Mutating a minibinder against a Trichophyton cyanovirin-N domain

The starting design is an 88-residue minibinder that lays two helices against a Cyanovirin-N domain-containing protein from Trichophyton.

Target sequence: MSFHQSAQGVRLEDDHVLVAELRNDNGDYVTARLDLNSVLGNFNGNFSWGERDFSNSACNIRLQFDEAINLPILRATLTTSSGDQVARDVNLAERITNKNGCFELQ

Starting binder: DERARAIAERMREYREVAREAIRKAGGDPEKLRKVVKLNAMNYRSFLGYRLERGEMSREEVERAMREYEEYLRRLVREAIERARRAAQ

Co-folded model of the target and the binder:
Amino acid sequence: MSFHQSAQGVRLEDDHVLVAELRNDNGDYVTARLDLNSVLGNFNGNFSWGERDFSNSACNIRLQFDEAINLPILRATLTTSSGDQVARDVNLAERITNKNGCFELQ
Amino acid sequence: DERARAIAERMREYREVAREAIRKAGGDPEKLRKVVKLNAMNYRSFLGYRLERGEMSREEVERAMREYEEYLRRLVREAIERARRAAQ
Repeated sequence: MSFHQSAQGVRLEDDHVLVAELRNDNGDYVTARLDLNSVLGNFNGNFSWGERDFSNSACNIRLQFDEAINLPILRATLTTSSGDQVARDVNLAERITNKNGCFELQ
Repeated sequence: DERARAIAERMREYREVAREAIRKAGGDPEKLRKVVKLNAMNYRSFLGYRLERGEMSREEVERAMREYEEYLRRLVREAIERARRAAQ
């Protein structure tokens, strides 16, 4: 279902690059990277999968695990098309999986 | 095809969102300039994704971007005209 159950050291680099050590099919952990700006955008103040460059109109970007359910939540303040600032969250596990030690968008 | 229809629908959504954002700015030139820049930047990112994935050609992206920018300029003119009439 999600990459986080087969990952270690999940973090962001440069505010928009998802990095983790992912377990591959051999059981080995290998470093994987996914530039979230290549798959995630900001449409009128909402995270939007299948678009790009969300970080260009965002601030206070951070990755946080919800301790109760251990999910990788990306949090940011997004700028709407009208110029307003709104706080938003997106669960990265909803569309990102681990396929043989690589991040894959589904 | 379904992909082309989905892209066209998203383009219409970008236009609708831009129309509302510009209407909300009223006739204030500074607010209008900021909103136009933001909406143009966001649309350019949307088109860039389509180009990167091979879903649109460079020529199609350039044309779509010019058309969107022309649309934004038209909305700004309408907003300024509306504000001018209201001040009469």

Nothing here has been assayed; all structures and effects on binding are a model's predictions.

On the binder's first helix, Arg10, Tyr14 and Val17 gather around target Phe43, and the first two also bond to target Glu51. Binder Ala21, Val35, Leu38 and Asn39 meet the target's Ser81–Ser82 loop. Further along the second helix, Ser45, Tyr49, Arg50 and Glu52 follow the target's Gly50–Asp53 loop. Each mutant is made from, and compared with, the best design so far, called the incumbent.

1. Would Y14W+N42S likely compromise the binder's hold on the target? Prediction: Yes, likely severely. Trp14 still rests on target Phe43 but lacks the tyrosine hydroxyl and loses the hydrogen bond to target Glu51. Ser42 gives up the asparagine's faint contacts, and binder Leu38 leaves target Ser81. The missing hydrogen bond is a plausible cause, though neither mutation is tested alone.

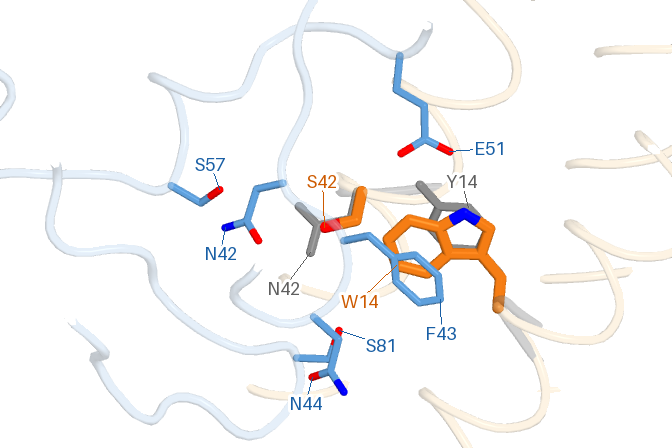
Y14W+N42S near target Phe43, Glu51 and Ser81, with old side chains gray, new ones orange and target residues blue. Here and below, any dashes link polar atoms that lie close in one sampled model; a bond that most other predictions lack is treated as absent in the text.

2. May we ask whether Y14W+L38F is bad news for binding? Prediction: Yes, very bad news is expected. Phe38 spreads over target Ser57, Thr79, Thr80 and Ser81, where leucine meets only the last, and binder Asn39 gains a hydrogen bond to that serine. Yet Trp14 again forfeits the bond to target Glu51, and the broader contact apparently does not compensate.

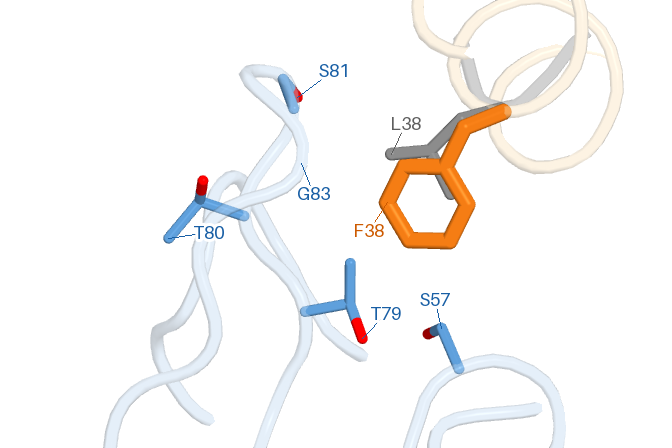
L38F beside target Ser57, Thr79, Thr80 and Ser81.

3. Should A21P+R50N be considered a downgrade from the incumbent? Prediction: Yes, a steep one. In the incumbent, Ala21 nestles against target Ser81 and Ser82, and Arg50 hydrogen-bonds to the backbone of target Gly50. The mutant cannot be placed reliably. Proline may distort the first helix, and asparagine may be too short to replace arginine.

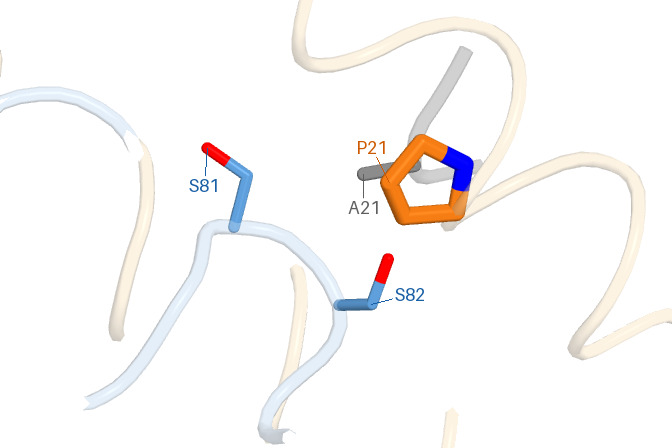
A21P beside target Ser81 and Ser82.

4. Would Y14A+L38A likely loosen the binder's grip? Prediction: Yes, probably by a great deal. No trustworthy arrangement of the complex emerges. Alanine removes the ring and hydroxyl that Tyr14 offers target Phe43 and Glu51, along with Leu38's reach to target Ser81, so both helices presumably lose support.

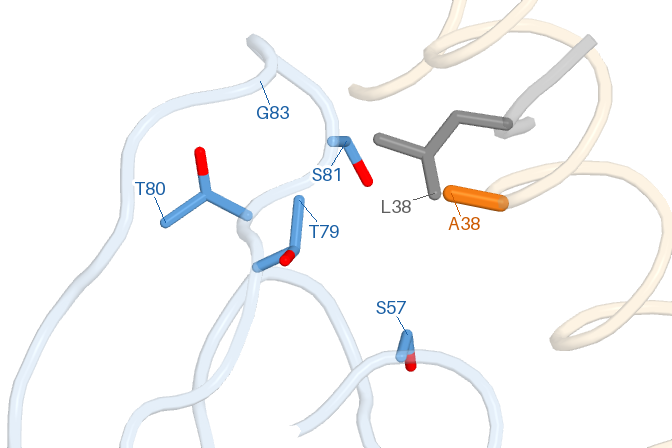
L38A near target Thr79, Thr80 and Ser81.

5. Is S45G+E52D bad news for binding? Prediction: No, the model calls it good news. Gly45 surrenders serine's hydrogen bond to target Asp53 and only grazes that loop, while the shorter Asp52 keeps the salt bridge to target Arg52. Binder Tyr14, Asn39 and Tyr49 gain contacts with target Glu51, Ser81 and Ser38, respectively. Smaller side chains may let the helix settle closer, though the credit cannot be divided. Both mutations are carried forward in the new incumbent.

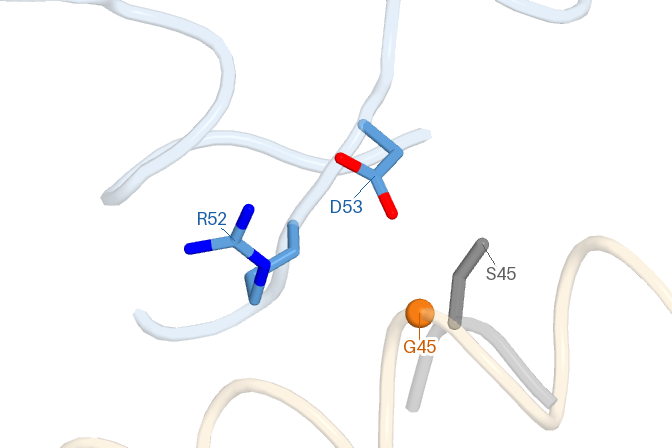
S45G beside target Arg52 and Asp53.

6. Does Y14W+A21F count as a downgrade from the new incumbent? Prediction: Yes, a large one. The model finds no dependable fit. Tryptophan removes the hydroxyl that bonds to target Glu51, and phenylalanine probably crowds target Ser81 and Ser82, which already touch Ala21's small side chain.

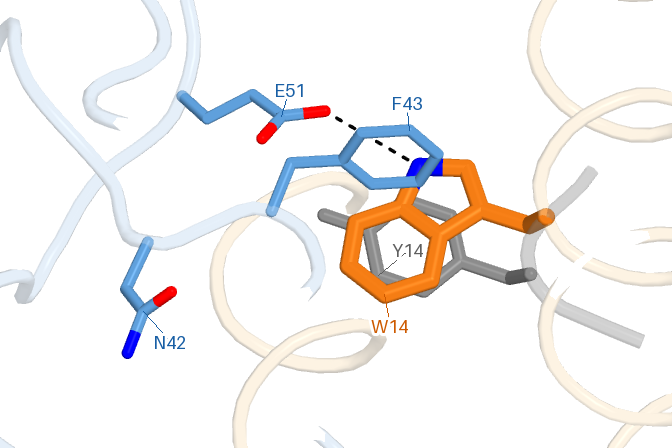
Y14W near target Asn42, Phe43 and Glu51.

7. Would L38T+F46H likely weaken the hold on the target? Prediction: Yes, likely by a wide margin. Thr38 only brushes target Thr79, Thr80 and Ser81, whereas leucine leans on the serine. His46 preserves phenylalanine's contact with target Glu51, and binder Val35 gains one with target Ser82. Both mutations make a hydrophobic position more polar, which may weaken the packing.

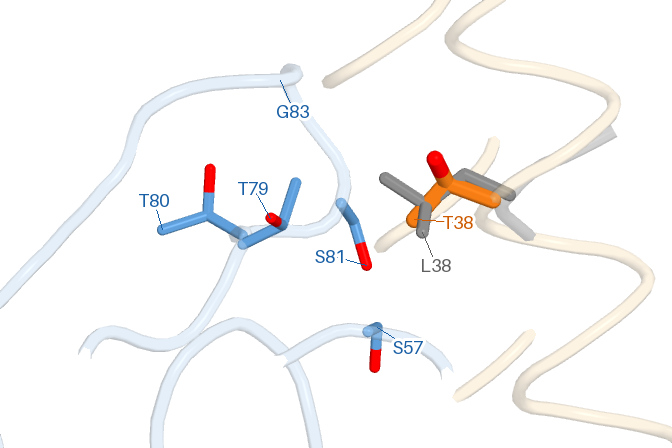
L38T facing target Thr79, Thr80 and Ser81.

8. Might R10K+L38F be bad news for binding? Prediction: Yes, computed binding is far worse. Lys10 retains arginine's contact with target Phe43 and salt bridge to target Glu51, but not its hydrogen bond to target Ser48. Phe38 trades target Ser81 for target Ser57 and Thr79. Binder Asn42 gains hydrogen bonds, while binder Tyr14 lies less snugly on target Glu51. Losing arginine's forked tip, adding a bulky ring, or both could be responsible.

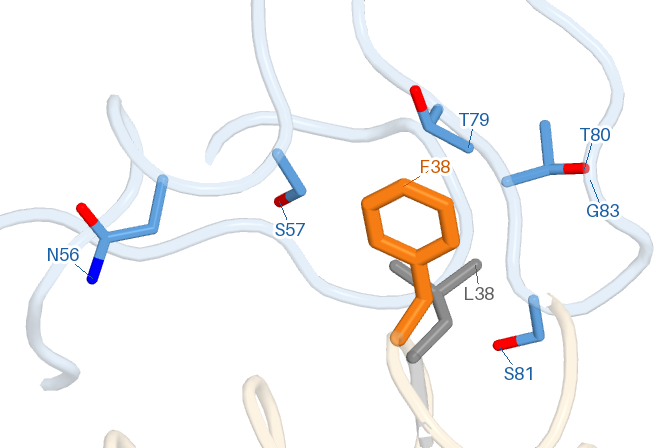
L38F among target Asn56, Ser57, Thr79 and Ser81.

9. Should we regard R10Q+Y14M as a downgrade? Prediction: Yes, a major one. The mutant's position on the target is uncertain. Glutamine lacks Arg10's charge and methionine lacks Tyr14's ring and hydroxyl, so the cluster around target Phe43, Ser48 and Glu51 probably comes apart.

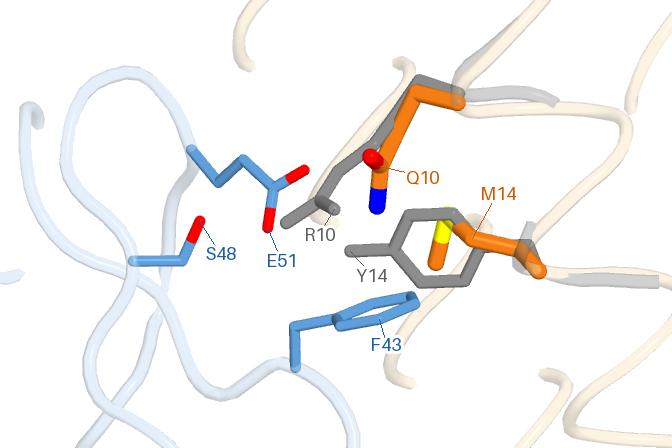
R10Q+Y14M laid onto the incumbent's pose, near target Phe43, Ser48 and Glu51.

10. Would A21G+R50V likely compromise the binder's hold? Prediction: Yes, likely badly. Without alanine's methyl group, Gly21 hardly reaches target Ser81 and Ser82. Val50 cannot make arginine's hydrogen bond to target Gly50, and binder Tyr49 loses target Val39. New contacts elsewhere, with target Ser82 and Ser57, do not rescue the mutant. Both new residues also favor helices less than the old ones, which may add to the cost.

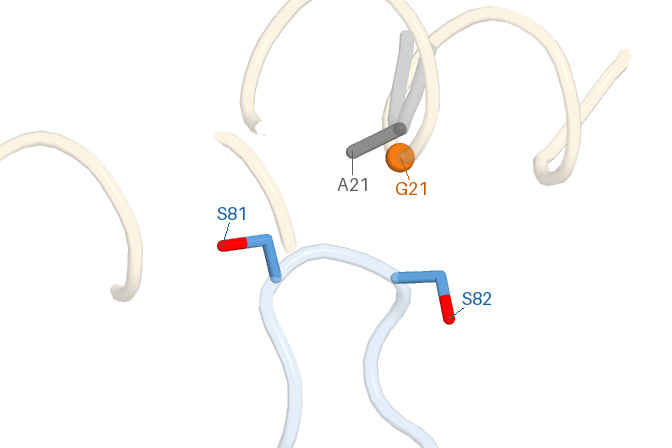
A21G opposite target Ser81 and Ser82.

11. May we ask if E13Y+N39T spells bad news for binding? Prediction: Yes, a large loss is expected. Tyr13 settles onto target Phe43, which glutamate only skims, but Thr39 loses asparagine's hydrogen bonds to the backbone and side chain of target Ser81. Binder Leu38 and Tyr49 also shed contacts, though binder Asn42 gains one. Threonine probably lacks the reach to secure the serine loop as the amide does.

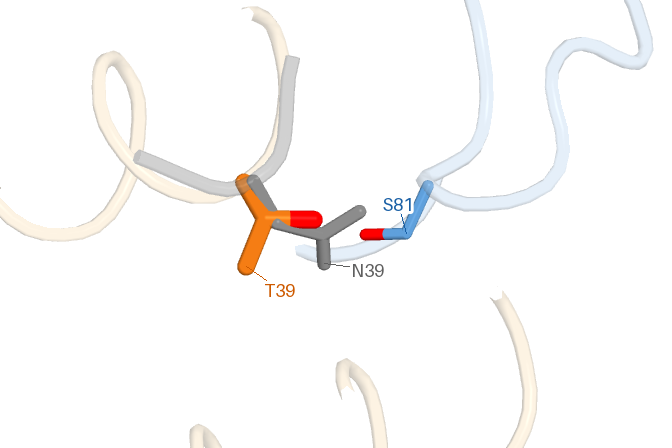
N39T beside target Ser81.

12. Is R50F+D52P a step down from the incumbent? Prediction: Yes, a long step down. Neither new residue keeps a steady contact, so the hydrogen bond to target Gly50 and the salt bridge to target Arg52 vanish, as does binder Tyr49's contact with target Val39. This loop seems to want polar partners, and proline may also bend the second helix.

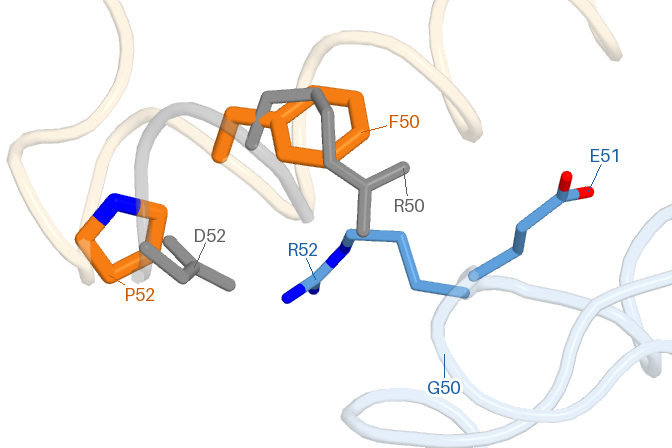
R50F+D52P along target Gly50, Glu51 and Arg52.

13. Would V35A+L38T likely undermine the binder's grip? Prediction: Yes, probably severely. Ala35, like valine, makes only glancing contact, while Thr38 again loses leucine's firm seat on target Ser81. Binder Asn42 and Gly45 gain hydrogen bonds, so the contacts do not fully explain the drop. Lost hydrophobic bulk is one possibility.

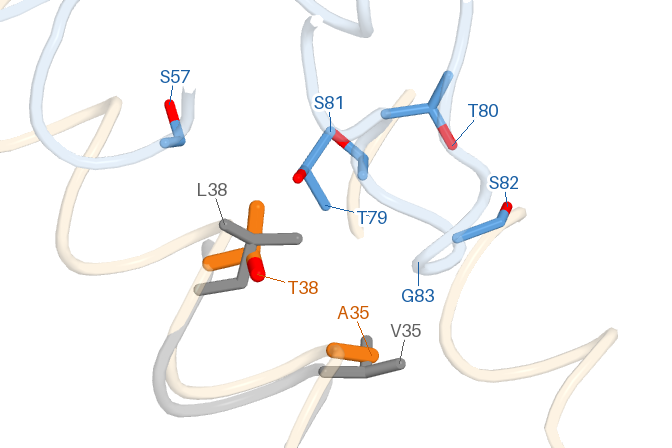
V35A+L38T near target Thr79, Thr80, Ser81 and Ser82.

14. Does L38Y+Y49T bring bad news for binding? Prediction: Yes, modelled binding suffers greatly. The mutant has no convincing placement. In the incumbent, Tyr49 spans target Ser38, Val39 and Gly50 through Arg52, a surface threonine is unlikely to cover. Tyrosine may also be too large for Leu38's place beside target Ser81.

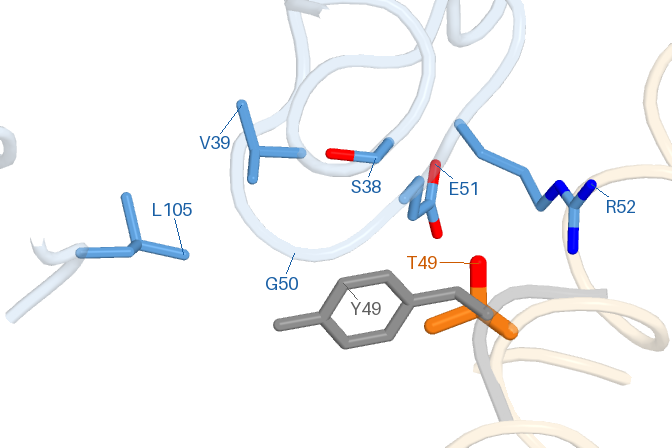
Y49T near target Ser38, Val39, Gly50, Glu51 and Arg52.

15. Should L38I+R53H be considered a downgrade? Prediction: No, an upgrade. Ile38 rests on target Thr79 instead of target Ser81. Binder Lys34 now touches target Gly83 and hydrogen-bonds to its backbone, and binder Val35 meets target Ser82, although binder Tyr49 leaves target Ser38. Neither arginine nor histidine at binder position 53 steadily touches the target. Isoleucine, as hydrophobic as leucine but differently branched, may seat the helix better, though an indirect effect of His53 cannot be excluded. Both mutations are carried forward.

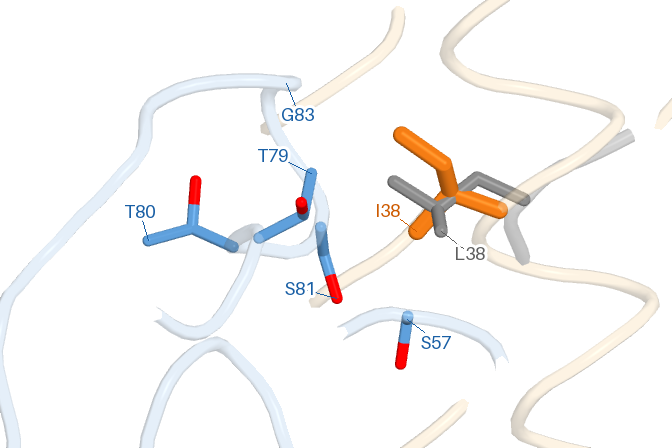
L38I beside target Thr79, Ser81 and Gly83.

16. Would A21Q+F46K likely compromise the hold on the target? Prediction: Yes, likely drastically. The model cannot settle on a bound arrangement. Glutamine may not fit where Ala21 meets target Ser81 and Ser82. Lysine might seem to suit target Glu51, but it removes the Phe46 ring that lies against that residue.

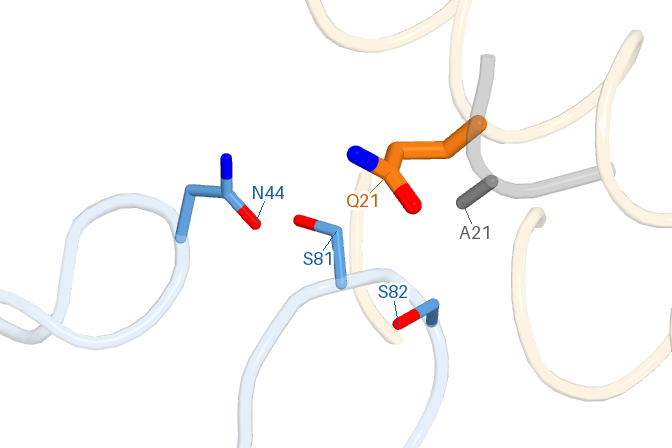
A21Q near target Asn44, Ser81 and Ser82.

The best design overall is mutant 15, which carries L38I+S45G+E52D+R53H. It is predicted to bind far better than the start, and its interface is modelled with confidence.

Final binder: DERARAIAERMREYREVAREAIRKAGGDPEKLRKVVKINAMNYRGFLGYRLDHGEMSREEVERAMREYEEYLRRLVREAIERARRAAQ

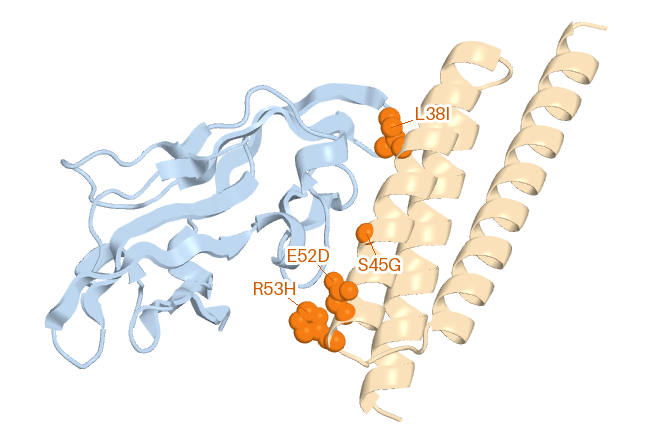
The final complex, with the target pale blue, the binder pale orange and the side chains changed by L38I+S45G+E52D+R53H as orange spheres.

What does this target want from a binder? Because the mutations come in pairs, preferences at single positions are inferences. Around target Phe43 and Glu51, the predictions favor side chains that both pack and hydrogen-bond, namely binder Arg10 and Tyr14, supported by Val17. Along target Thr79 to Gly83, they favor a binder with small Ala21, medium aliphatic Val35 and Ile38, and the hydrogen-bonding groups of Lys34 and Asn39. At the target's Gly50–Asp53 loop, they favor tiny Gly45, which in the final design bonds backbone to backbone with target Arg52, together with the binder's aromatic Phe46 and Tyr49, long hydrogen-bond donor Arg50 and acidic Asp52. They argue against replacing binder Tyr14 or Ala21, putting aromatic or undersized side chains at position 38, introducing proline into these helices, and trading established polar bonds for a broader patch of contact.